# Shaping a minibinder against a DUF1850 protein

A histidine sat on a strand of our target, the DUF1850 domain-containing protein from Orrella marina, offering both a ring to lean against and nitrogens for hydrogen bonding. Facing it was a 64-residue minibinder.

The target sequence: MALSLGVGGTPVAAQSPPEKACYLTLTQHRTGLPLASILMQQRPVQFSVEFIHSVLGTRVSDLYEMRSDGKQWRAFLIEETFEGQGYGLPYGATAPGERYERVGDGWRLTLNRVIDPLVQLPLPQQEIDLVWPIGRIRIASLSESSVRITLEGCPPD

The starting binder: MVEELSKEEFFKKLKDLVKKNKDGKVRFAALEPYAFEDPDGNLYYEQELYVDGKERRFRYLAEN

Computed backbone of the complex, before any changes:
């Protein structure tokens, strides 16, 4: 039986190892439209979201650390710092292992909460900034609607 | 218990609760509302508070 096989084989090219790079990626949440991609050069991958609290009017900084479970990367809120003497501000140890302490003229909450998906609503009065070790960007400058923050291309630990 | 409000009512309610409860009877569980997405893809902006030690949750539909 004659088969329509291709001609003889060609030499197999050597393959380079894949390059691994961690990108903090901002996309428009509902559409997937890419908005920004930030090369993260160190691990653990950490970044902050800074804003003005819409109820309290004080500055807040939320520190996130990206962690892998072997299948996906998820954001963990590991620290919240904020200004003021604010009434209502100790929300205490609402979960085991959380700590709340005075730091200068403000407060620090140490915690360990998964935030998945990590989505920011760009409310202009809140002046929401994404902050990483070598840069900063105003979230509202990228989109008028919700922005999803993910870690892409990053090999598992 | 989760109470769903319009966006305007959500922020008014939270501000009112903080203003009227000076004695530490109202505390935020987290300082900011967080996004919660249900299985149908509706995105809510949800804030958990403790009012007299009892959990209260408020949310508004932010995107669908």
């Amino acid at each position: 039986m004659a088969l329509s096989l291709g001609v003889g084989g060609t030499p197999v090219a050597a393959q380079s190892p894949p390059e691994k790079a961690c990108y903090l990626t901002l996309t428009q949440h509902r559409t997937g439209l890419p908005l920004a991609s930030i090369l993260m050069q160190q691990r653990p991958v950490q970044f902050s979201v800074e804003f003005i609290h819409s109820v309290l009017g004080t500055r807040v900084s939320d520190l996130y650390e990206m962690r892998s479970d072997g299948k996906q990367w998820r954001a963990f809120l590991i620290e919240e710092t904020f200004e003021g003497q604010g009434y209502g501000l100790p929300y205490g140890a609402t979960a085991p292992g959380e700590r709340y302490e005075r730091v200068g003229d403000g407060w620090r909450l140490t915690l360990n909460r998964v935030i998945d998906p990590l989505v920011q609503l760009p409310l202009p009065q809140q002046e929401i900034d994404l902050v990483w070790p070598i840069g900063r960007i105003r979230i509202a400058s990228l989109s008028e609607s919700s922005v999803r923050i993910t870690l892409e291309g990053c090999p598992p630990d | 218990m989760v109470e769903e409000l319009s966006k305007e009512e959500f922020f008014k309610k939270l501000k009112d609760l903080v203003k009227k409860n000076k004695d530490g009877k109202v505390r935020f569980a987290a300082l900011e509302p967080y996004a919660f997405e249900d299985p149908d893809g509706n995105l809510y902006y949800e804030q958990e508070l403790y009012v007299d030690g009892k959990e209260r949750r408020f949310r508004y539909l932010a995107e669908n």

That histidine was target His53. Each round made one or more swaps in the parent sequence, meaning the best binder up to that point. Every structure and change in binding was predicted by computation, and none was measured.

## 1. Glu37 to Tyr

We began on the binder's second strand, where Glu37, hydrogen-bonded to target His29, became Tyr. Predicted binding dropped, and the swap was discarded. No reliable binding arrangement emerged; perhaps the bulky ring could not replace the carboxylate as a partner for that histidine.

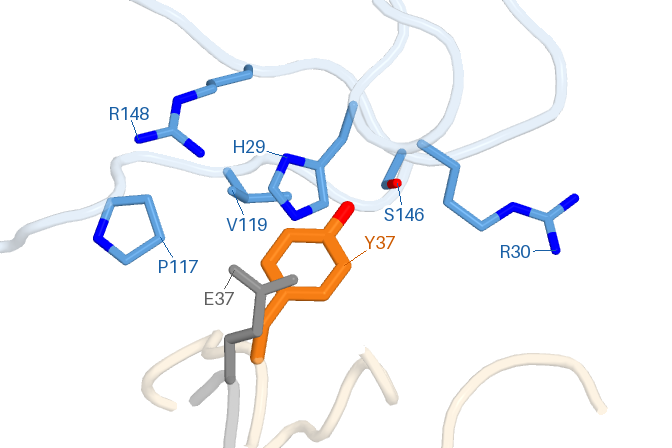
Glu37 to Tyr overlaid on the earlier pose, with the old side chain gray, the new one orange, and target residues including His29 and Arg30 blue. Each close-up shows one of several predicted models, with close polar atoms joined by dashes; only those that persist from model to model count as bonds in the text.

## 2. Val26 to Ile

Val26, on the first strand, only grazed target Gly88. The predicted affinity with Ile roughly equaled that of the parent sequence, which stayed. Ile26 found no steady partner, so its extra carbon probably added little. Binder Val18 gained target Val55, while binder Phe28 lost its packing.

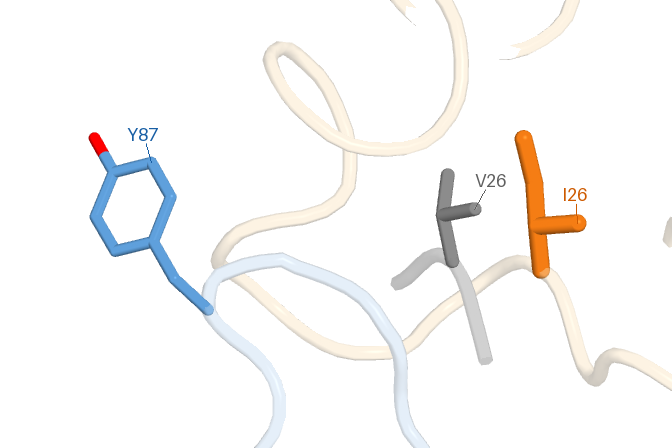
Val26 to Ile, with target Tyr87.

## 3. Lys7 to Asn, Gly24 to Thr, Ala35 to Arg

Lys7 in the helix brushed target Leu123, the loop backbone at Gly24 hydrogen-bonded to target Tyr87, and Ala35 on the second strand rested against target Val119. Relative to the parent sequence, the three swaps made the modeled interaction much weaker and were dropped. The binder could not be placed reliably, leaving the cause unclear.

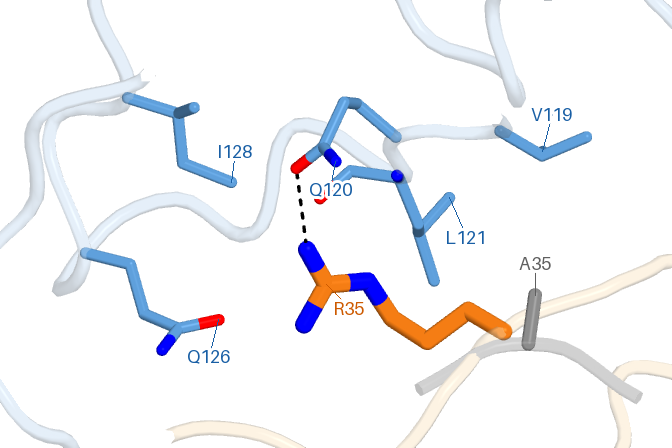
Ala35 to Arg, with target Val119, Gln120 and Leu121.

## 4. Ala29 to Arg

Ala29, in a loop, hydrogen-bonded through its backbone to target Arg113. With Arg, the binder was predicted to bind about as tightly, and the parent sequence stood. Two positive charges now lay close together, and binder Phe28 lost its packing. The contacts did not explain why this cost so little.

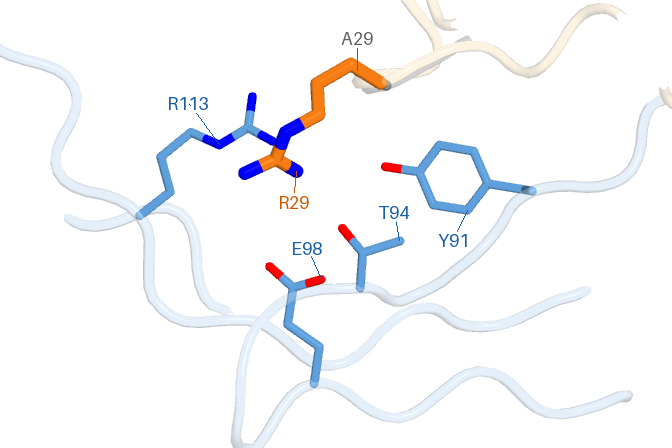
Ala29 to Arg, with target Tyr91, Glu98 and Arg113.

## 5. Leu31 to Met, Tyr45 to Phe

Loop residue Leu31 nestled among target His53, Val60, Glu80 and Phe82, while Tyr45 on the third strand met target Leu121. Modeled together, the swaps appeared to impair binding and were set aside. The geometry was uncertain, so either methionine's flexibility or the missing hydroxyl might have mattered.

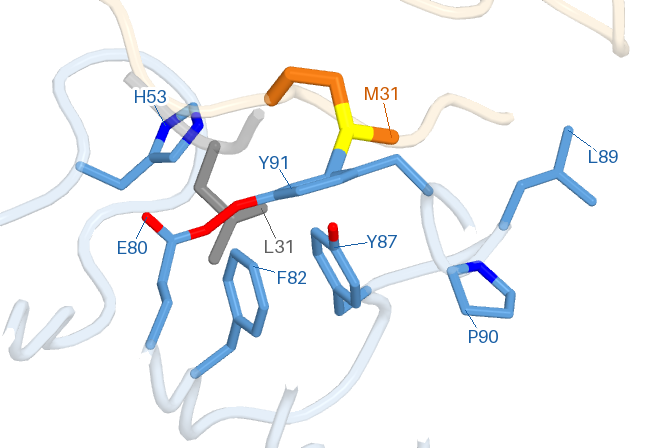
Leu31 to Met, with target His53, Glu80 and Phe82.

## 6. Glu63 to Asp

Glu63, on the fourth strand, lay against target Arg30 and hydrogen-bonded to target Ser146. Given Asp, computed binding fell, so Glu stayed. There was no dependable structure, but an acid one carbon shorter plausibly could not reach the serine.

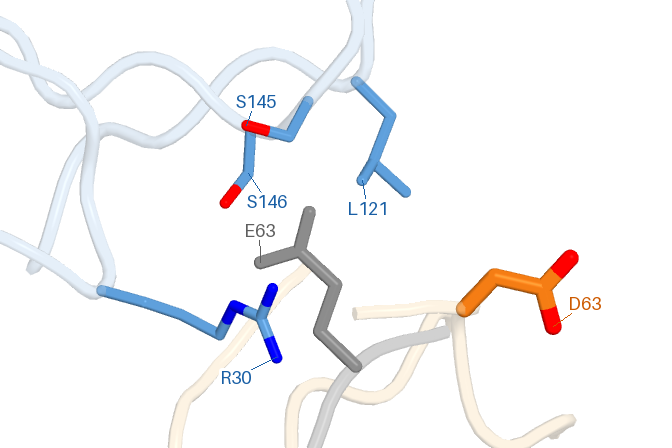
Glu63 to Asp overlaid on the earlier pose, with target Arg30 and Ser146.

## 7. Ala35 to Arg

Now Ala35, resting on target Val119, became Arg on its own. Predicted affinity trailed that of the parent sequence, which we kept. The placement was unresolved, though a long, charged chain probably suited this nonpolar spot poorly. Round 3's larger loss suggested that its other swaps had added harm.

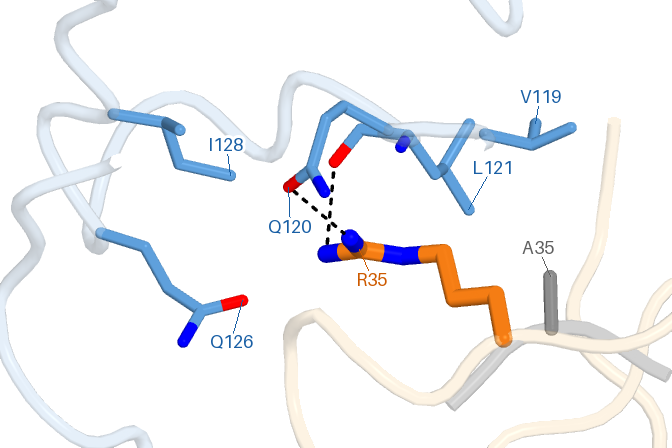
Ala35 to Arg, with target Val119, Leu121 and Ile128.

## 8. Glu32 to Asp

Glu32, in a binder loop, leaned on target Phe51. Relative to the parent sequence, Asp made the predicted interaction stronger, and it was carried forward.

Asp32 touched and hydrogen-bonded to target His53, which lost its bond to binder Leu31. Binder Pro33 settled against target Phe51 and Ile128, and binder Ala35 formed a backbone hydrogen bond with target Val119. The charge was unchanged, so the shorter side chain likely let the loop fit better.

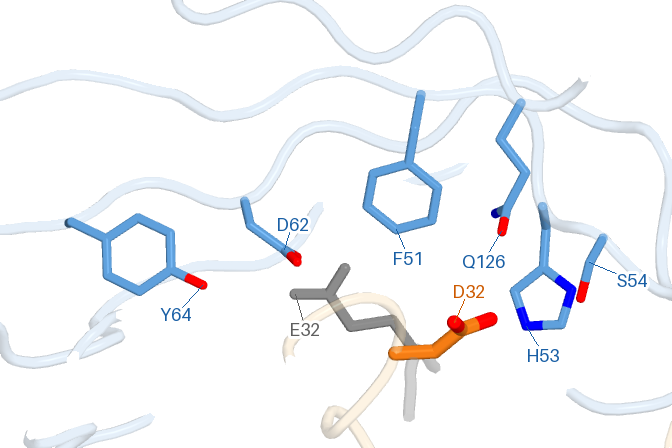
Glu32 to Asp, with target Phe51 and His53.

## 9. Lys7 to Gln

Lys7, in the helix, now had no lasting contact with the target. With Gln, the binder was predicted to bind far less tightly, so Lys remained. No convincing complex emerged, and the contacts offered no explanation.

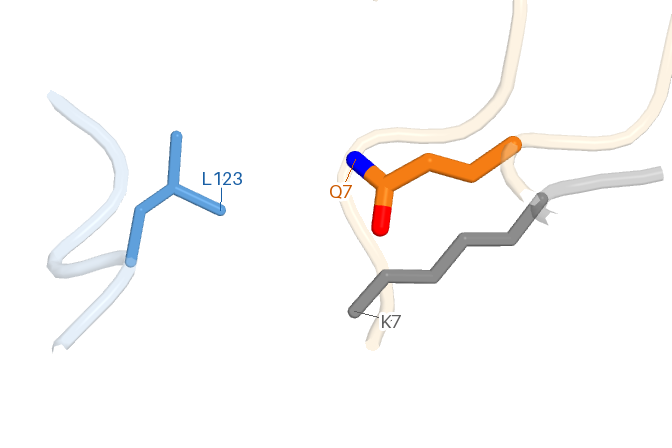
Lys7 to Gln overlaid on the earlier pose, with target Leu123.

## 10. Arg27 to Glu, Gly53 to Tyr

Arg27 on the first strand lay across target Pro90 and Tyr91, and binder loop residue Gly53 skimmed that same tyrosine. The modeled pair appeared to impair binding severely and was rejected. Without a trustworthy structure, both the charge reversal and the loss of a flexible glycine remained suspects.

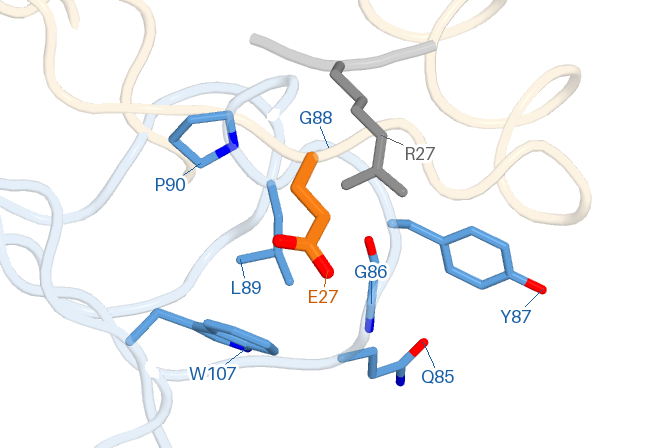
Arg27 to Glu overlaid on the earlier pose, with target Gly88, Leu89 and Pro90.

## 11. Lys22 to Glu, Ala29 to Ile, Leu43 to Phe

In the binder's loops, Lys22 had no steady partner and Ala29 grazed target Arg113. Leu43, on the third strand, met target His29, Arg30 and Val119. Given these swaps, predicted binding dropped sharply, and none was kept. Crowding by the new ring was conceivable, but the binder's position was too uncertain to tell.

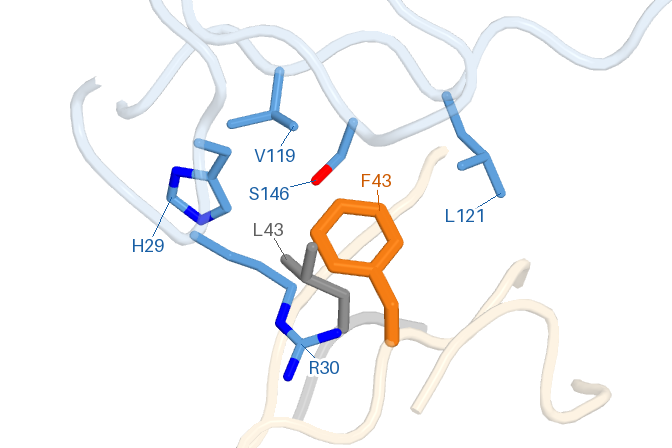
Leu43 to Phe, with target His29, Arg30 and Val119.

## 12. Tyr60 to His

Tyr60, on the fourth strand, just reached target Leu123. The computed affinity with His fell far behind that of the parent sequence, so Tyr stayed. No clear arrangement emerged; a smaller, more polar ring may have served this nonpolar patch, or the binder's fold, less well.

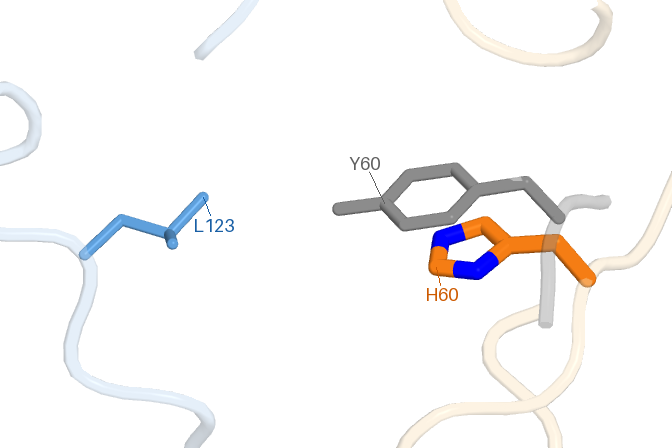
Tyr60 to His, with target Leu123.

## 13. Pro33 to Trp, Glu37 to His

Loop residue Pro33 sat against target Phe51 and Ile128, while Glu37 hydrogen-bonded to target His29 and formed a salt bridge with target Arg30. The swaps made the predicted interaction much weaker and were discarded. The complex was unresolved, but losing proline's rigidity or the acid's partners could have contributed.

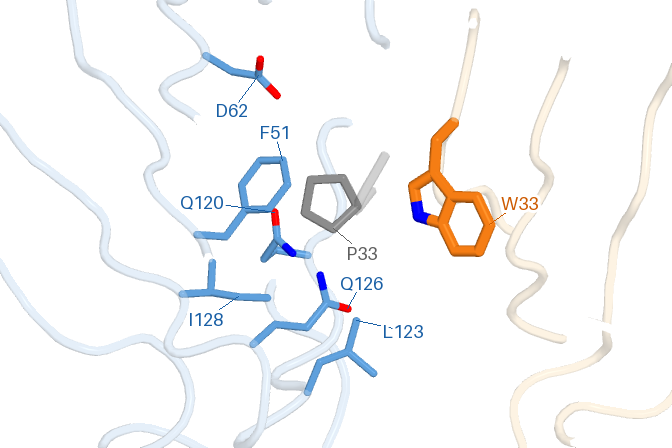
Pro33 to Trp overlaid on the earlier pose, with target Phe51 and Ile128.

## 14. Lys15 to Arg, Ala35 to Ile

Lys15 in the helix rested on target Val55. Ala35 touched target Val119 and Leu121, pairing backbones with the valine. With both swaps, the binder was expected to bind less tightly, and the parent sequence stood.

The binder shifted: Arg15 scarcely reached target Val55, Ile35 kept only target Leu121, and binder Pro33 lost its packing. As in round 7, extra bulk at position 35 was a plausible cause, though it was not isolated here.

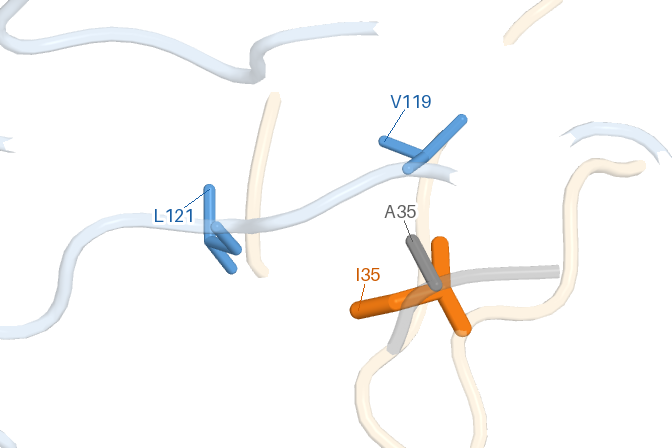
Ala35 to Ile, with target Val119 and Leu121.

## 15. Leu14 to Met, Phe28 to Gln

Leu14 in the helix touched target Val55. Phe28, on the first strand, covered target His53, Val55, Leu56 and Gly88 and paired backbones with target Leu89. Modeled together, the swaps appeared to impair binding and were dropped.

Met14 kept its contact, but Gln28 made only a hydrogen bond to target His53. That probably did not repay the lost aromatic packing.

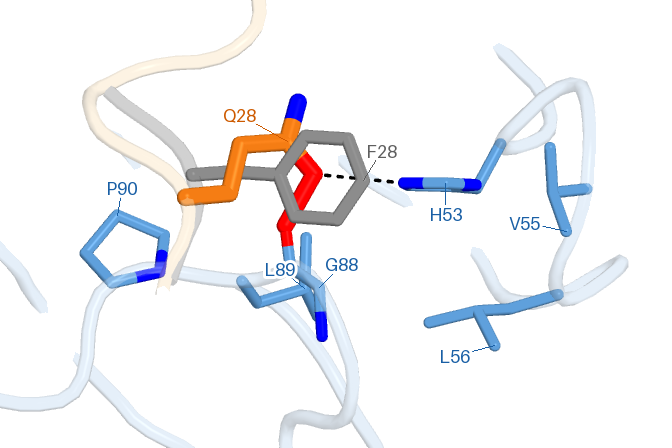
Phe28 to Gln, with target His53, Val55 and Leu56.

## 16. Asp32 to Ser, Glu37 to Leu, Glu63 to Leu

These binder acids hydrogen-bonded to target His53, His29 and Ser146, respectively, and both glutamates formed salt bridges with target Arg30. Given the swaps, predicted binding fell steeply, so the acids stayed. No reliable structure emerged, but leucine side chains could supply neither charge nor hydrogen bonds, a likely part of the cost.

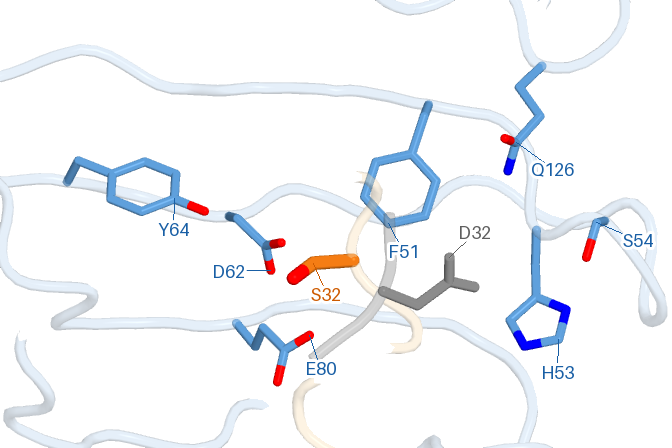
Asp32 to Ser, with target Phe51, His53 and Glu80.

## 17. Arg27 to His, Asp32 to Asn

Arg27 lay on target Pro90 and Tyr91, and Asp32 hydrogen-bonded to target His53. The predicted affinity conferred by His and Asn exceeded that of the parent sequence, and both were carried forward.

His27 met target Gly88, Asn32 made a backbone hydrogen bond to target Glu80, and binder Gln47 bonded to target His53. Removing a negative charge near that glutamate may have helped, although neither swap was tested alone.

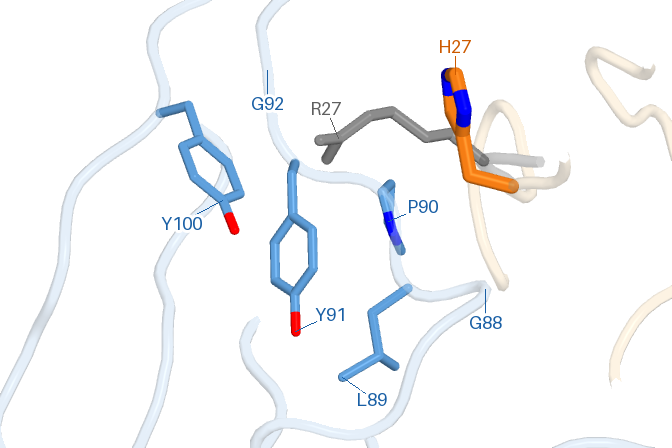
Arg27 to His, with target Gly88, Pro90 and Tyr91.

## 18. Val26 to Ile, Ala29 to Lys, Leu31 to Met

Val26 grazed target Gly88, and Ala29 brushed target Pro90, Thr94 and Arg113. Leu31 filled the pocket around target His53 and Phe82. The swaps made the modeled interaction weaker, and the parent sequence stayed.

Ile26 reached target Tyr87, while Lys29 and Met31 made backbone hydrogen bonds to target Arg113 and His53, respectively. However, the binder shifted, and its Pro33 and Ala35 lost contacts, possibly outweighing those gains.

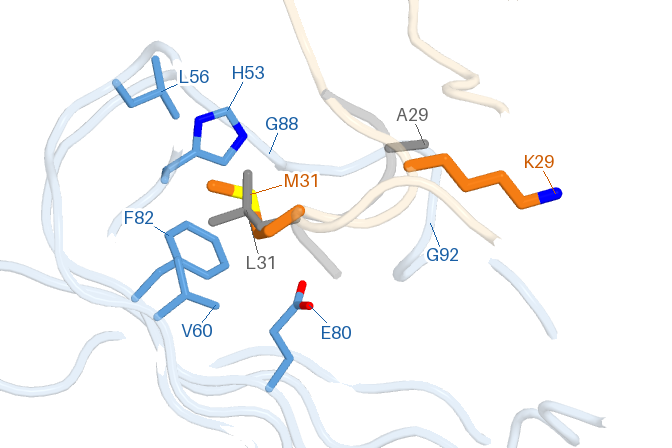
Leu31 to Met and Ala29 to Lys, with target His53, Glu80 and Phe82.

## 19. Ala29 to Lys, Leu31 to Met, Tyr60 to Phe

Ala29 and Leu31 started from those same contacts, and Tyr60 skimmed target Leu123. With these swaps, the binder was predicted to bind more tightly, and all were kept.

Lys29 again bonded to target Arg113, Met31 made backbone hydrogen bonds to target His53 and Glu80, and Phe60 settled on target Leu121. Binder Phe11 also gained target Leu123. Binder Pro33 and Ala35 lost the same contacts as in round 18, so those losses alone could not explain that setback. Phe60 may have helped, Ile26 may have hurt in that combination, or both.

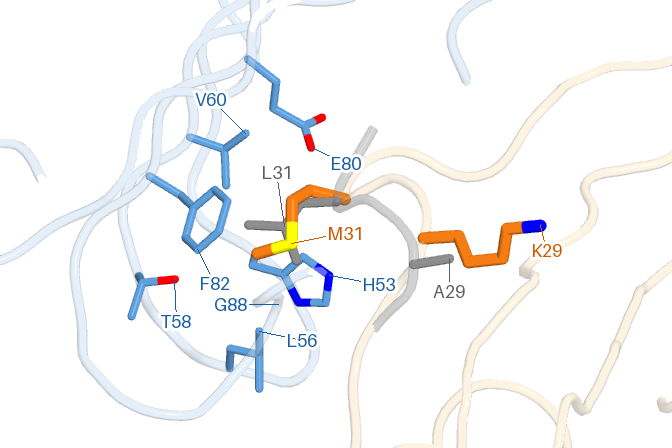
Leu31 to Met and Ala29 to Lys, with target His53, Leu56, Val60 and Glu80.

## What the target wanted

Round 19 gave the best design overall: MVEELSKEEFFKKLKDLVKKNKDGKVHFKAMNPYAFEDPDGNLYYEQELYVDGKERRFRFLAEN

It carried His27, Lys29, Met31, Asn32 and Phe60, and was predicted to bind far better than the starting binder, with a confidently modeled interface.

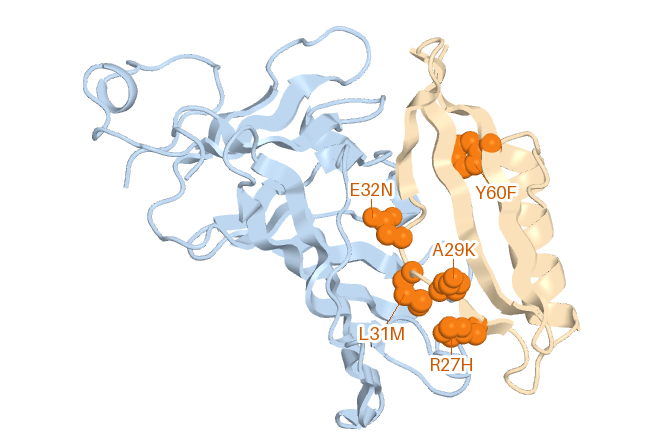
The final complex, with the target pale blue, the binder pale orange, and side chains that differed from the start as orange spheres.

At the center, the predictions favored nonpolar packing around target His53, supplied by an aromatic ring at binder position 28 and Leu or, in suitable company, Met at 31. They preferred a short polar side chain at binder position 32, either Asp or Asn together with His27, which finally lay along target Leu89 to Tyr91. The binder's helix covered target Val55 with Leu14, Lys15 and Val18.

Around target Val119 and Leu121, the predictions favored a small Ala35 and aromatic Tyr45 and Phe60 on the binder. They also favored binder Glu37 and Glu63, acids long enough to reach target His29 and Ser146.

The swaps to avoid, by these predictions, were those that added bulk at binder position 35, replaced either of those glutamates, put His at 60, or removed Lys7, even though it hardly met the target.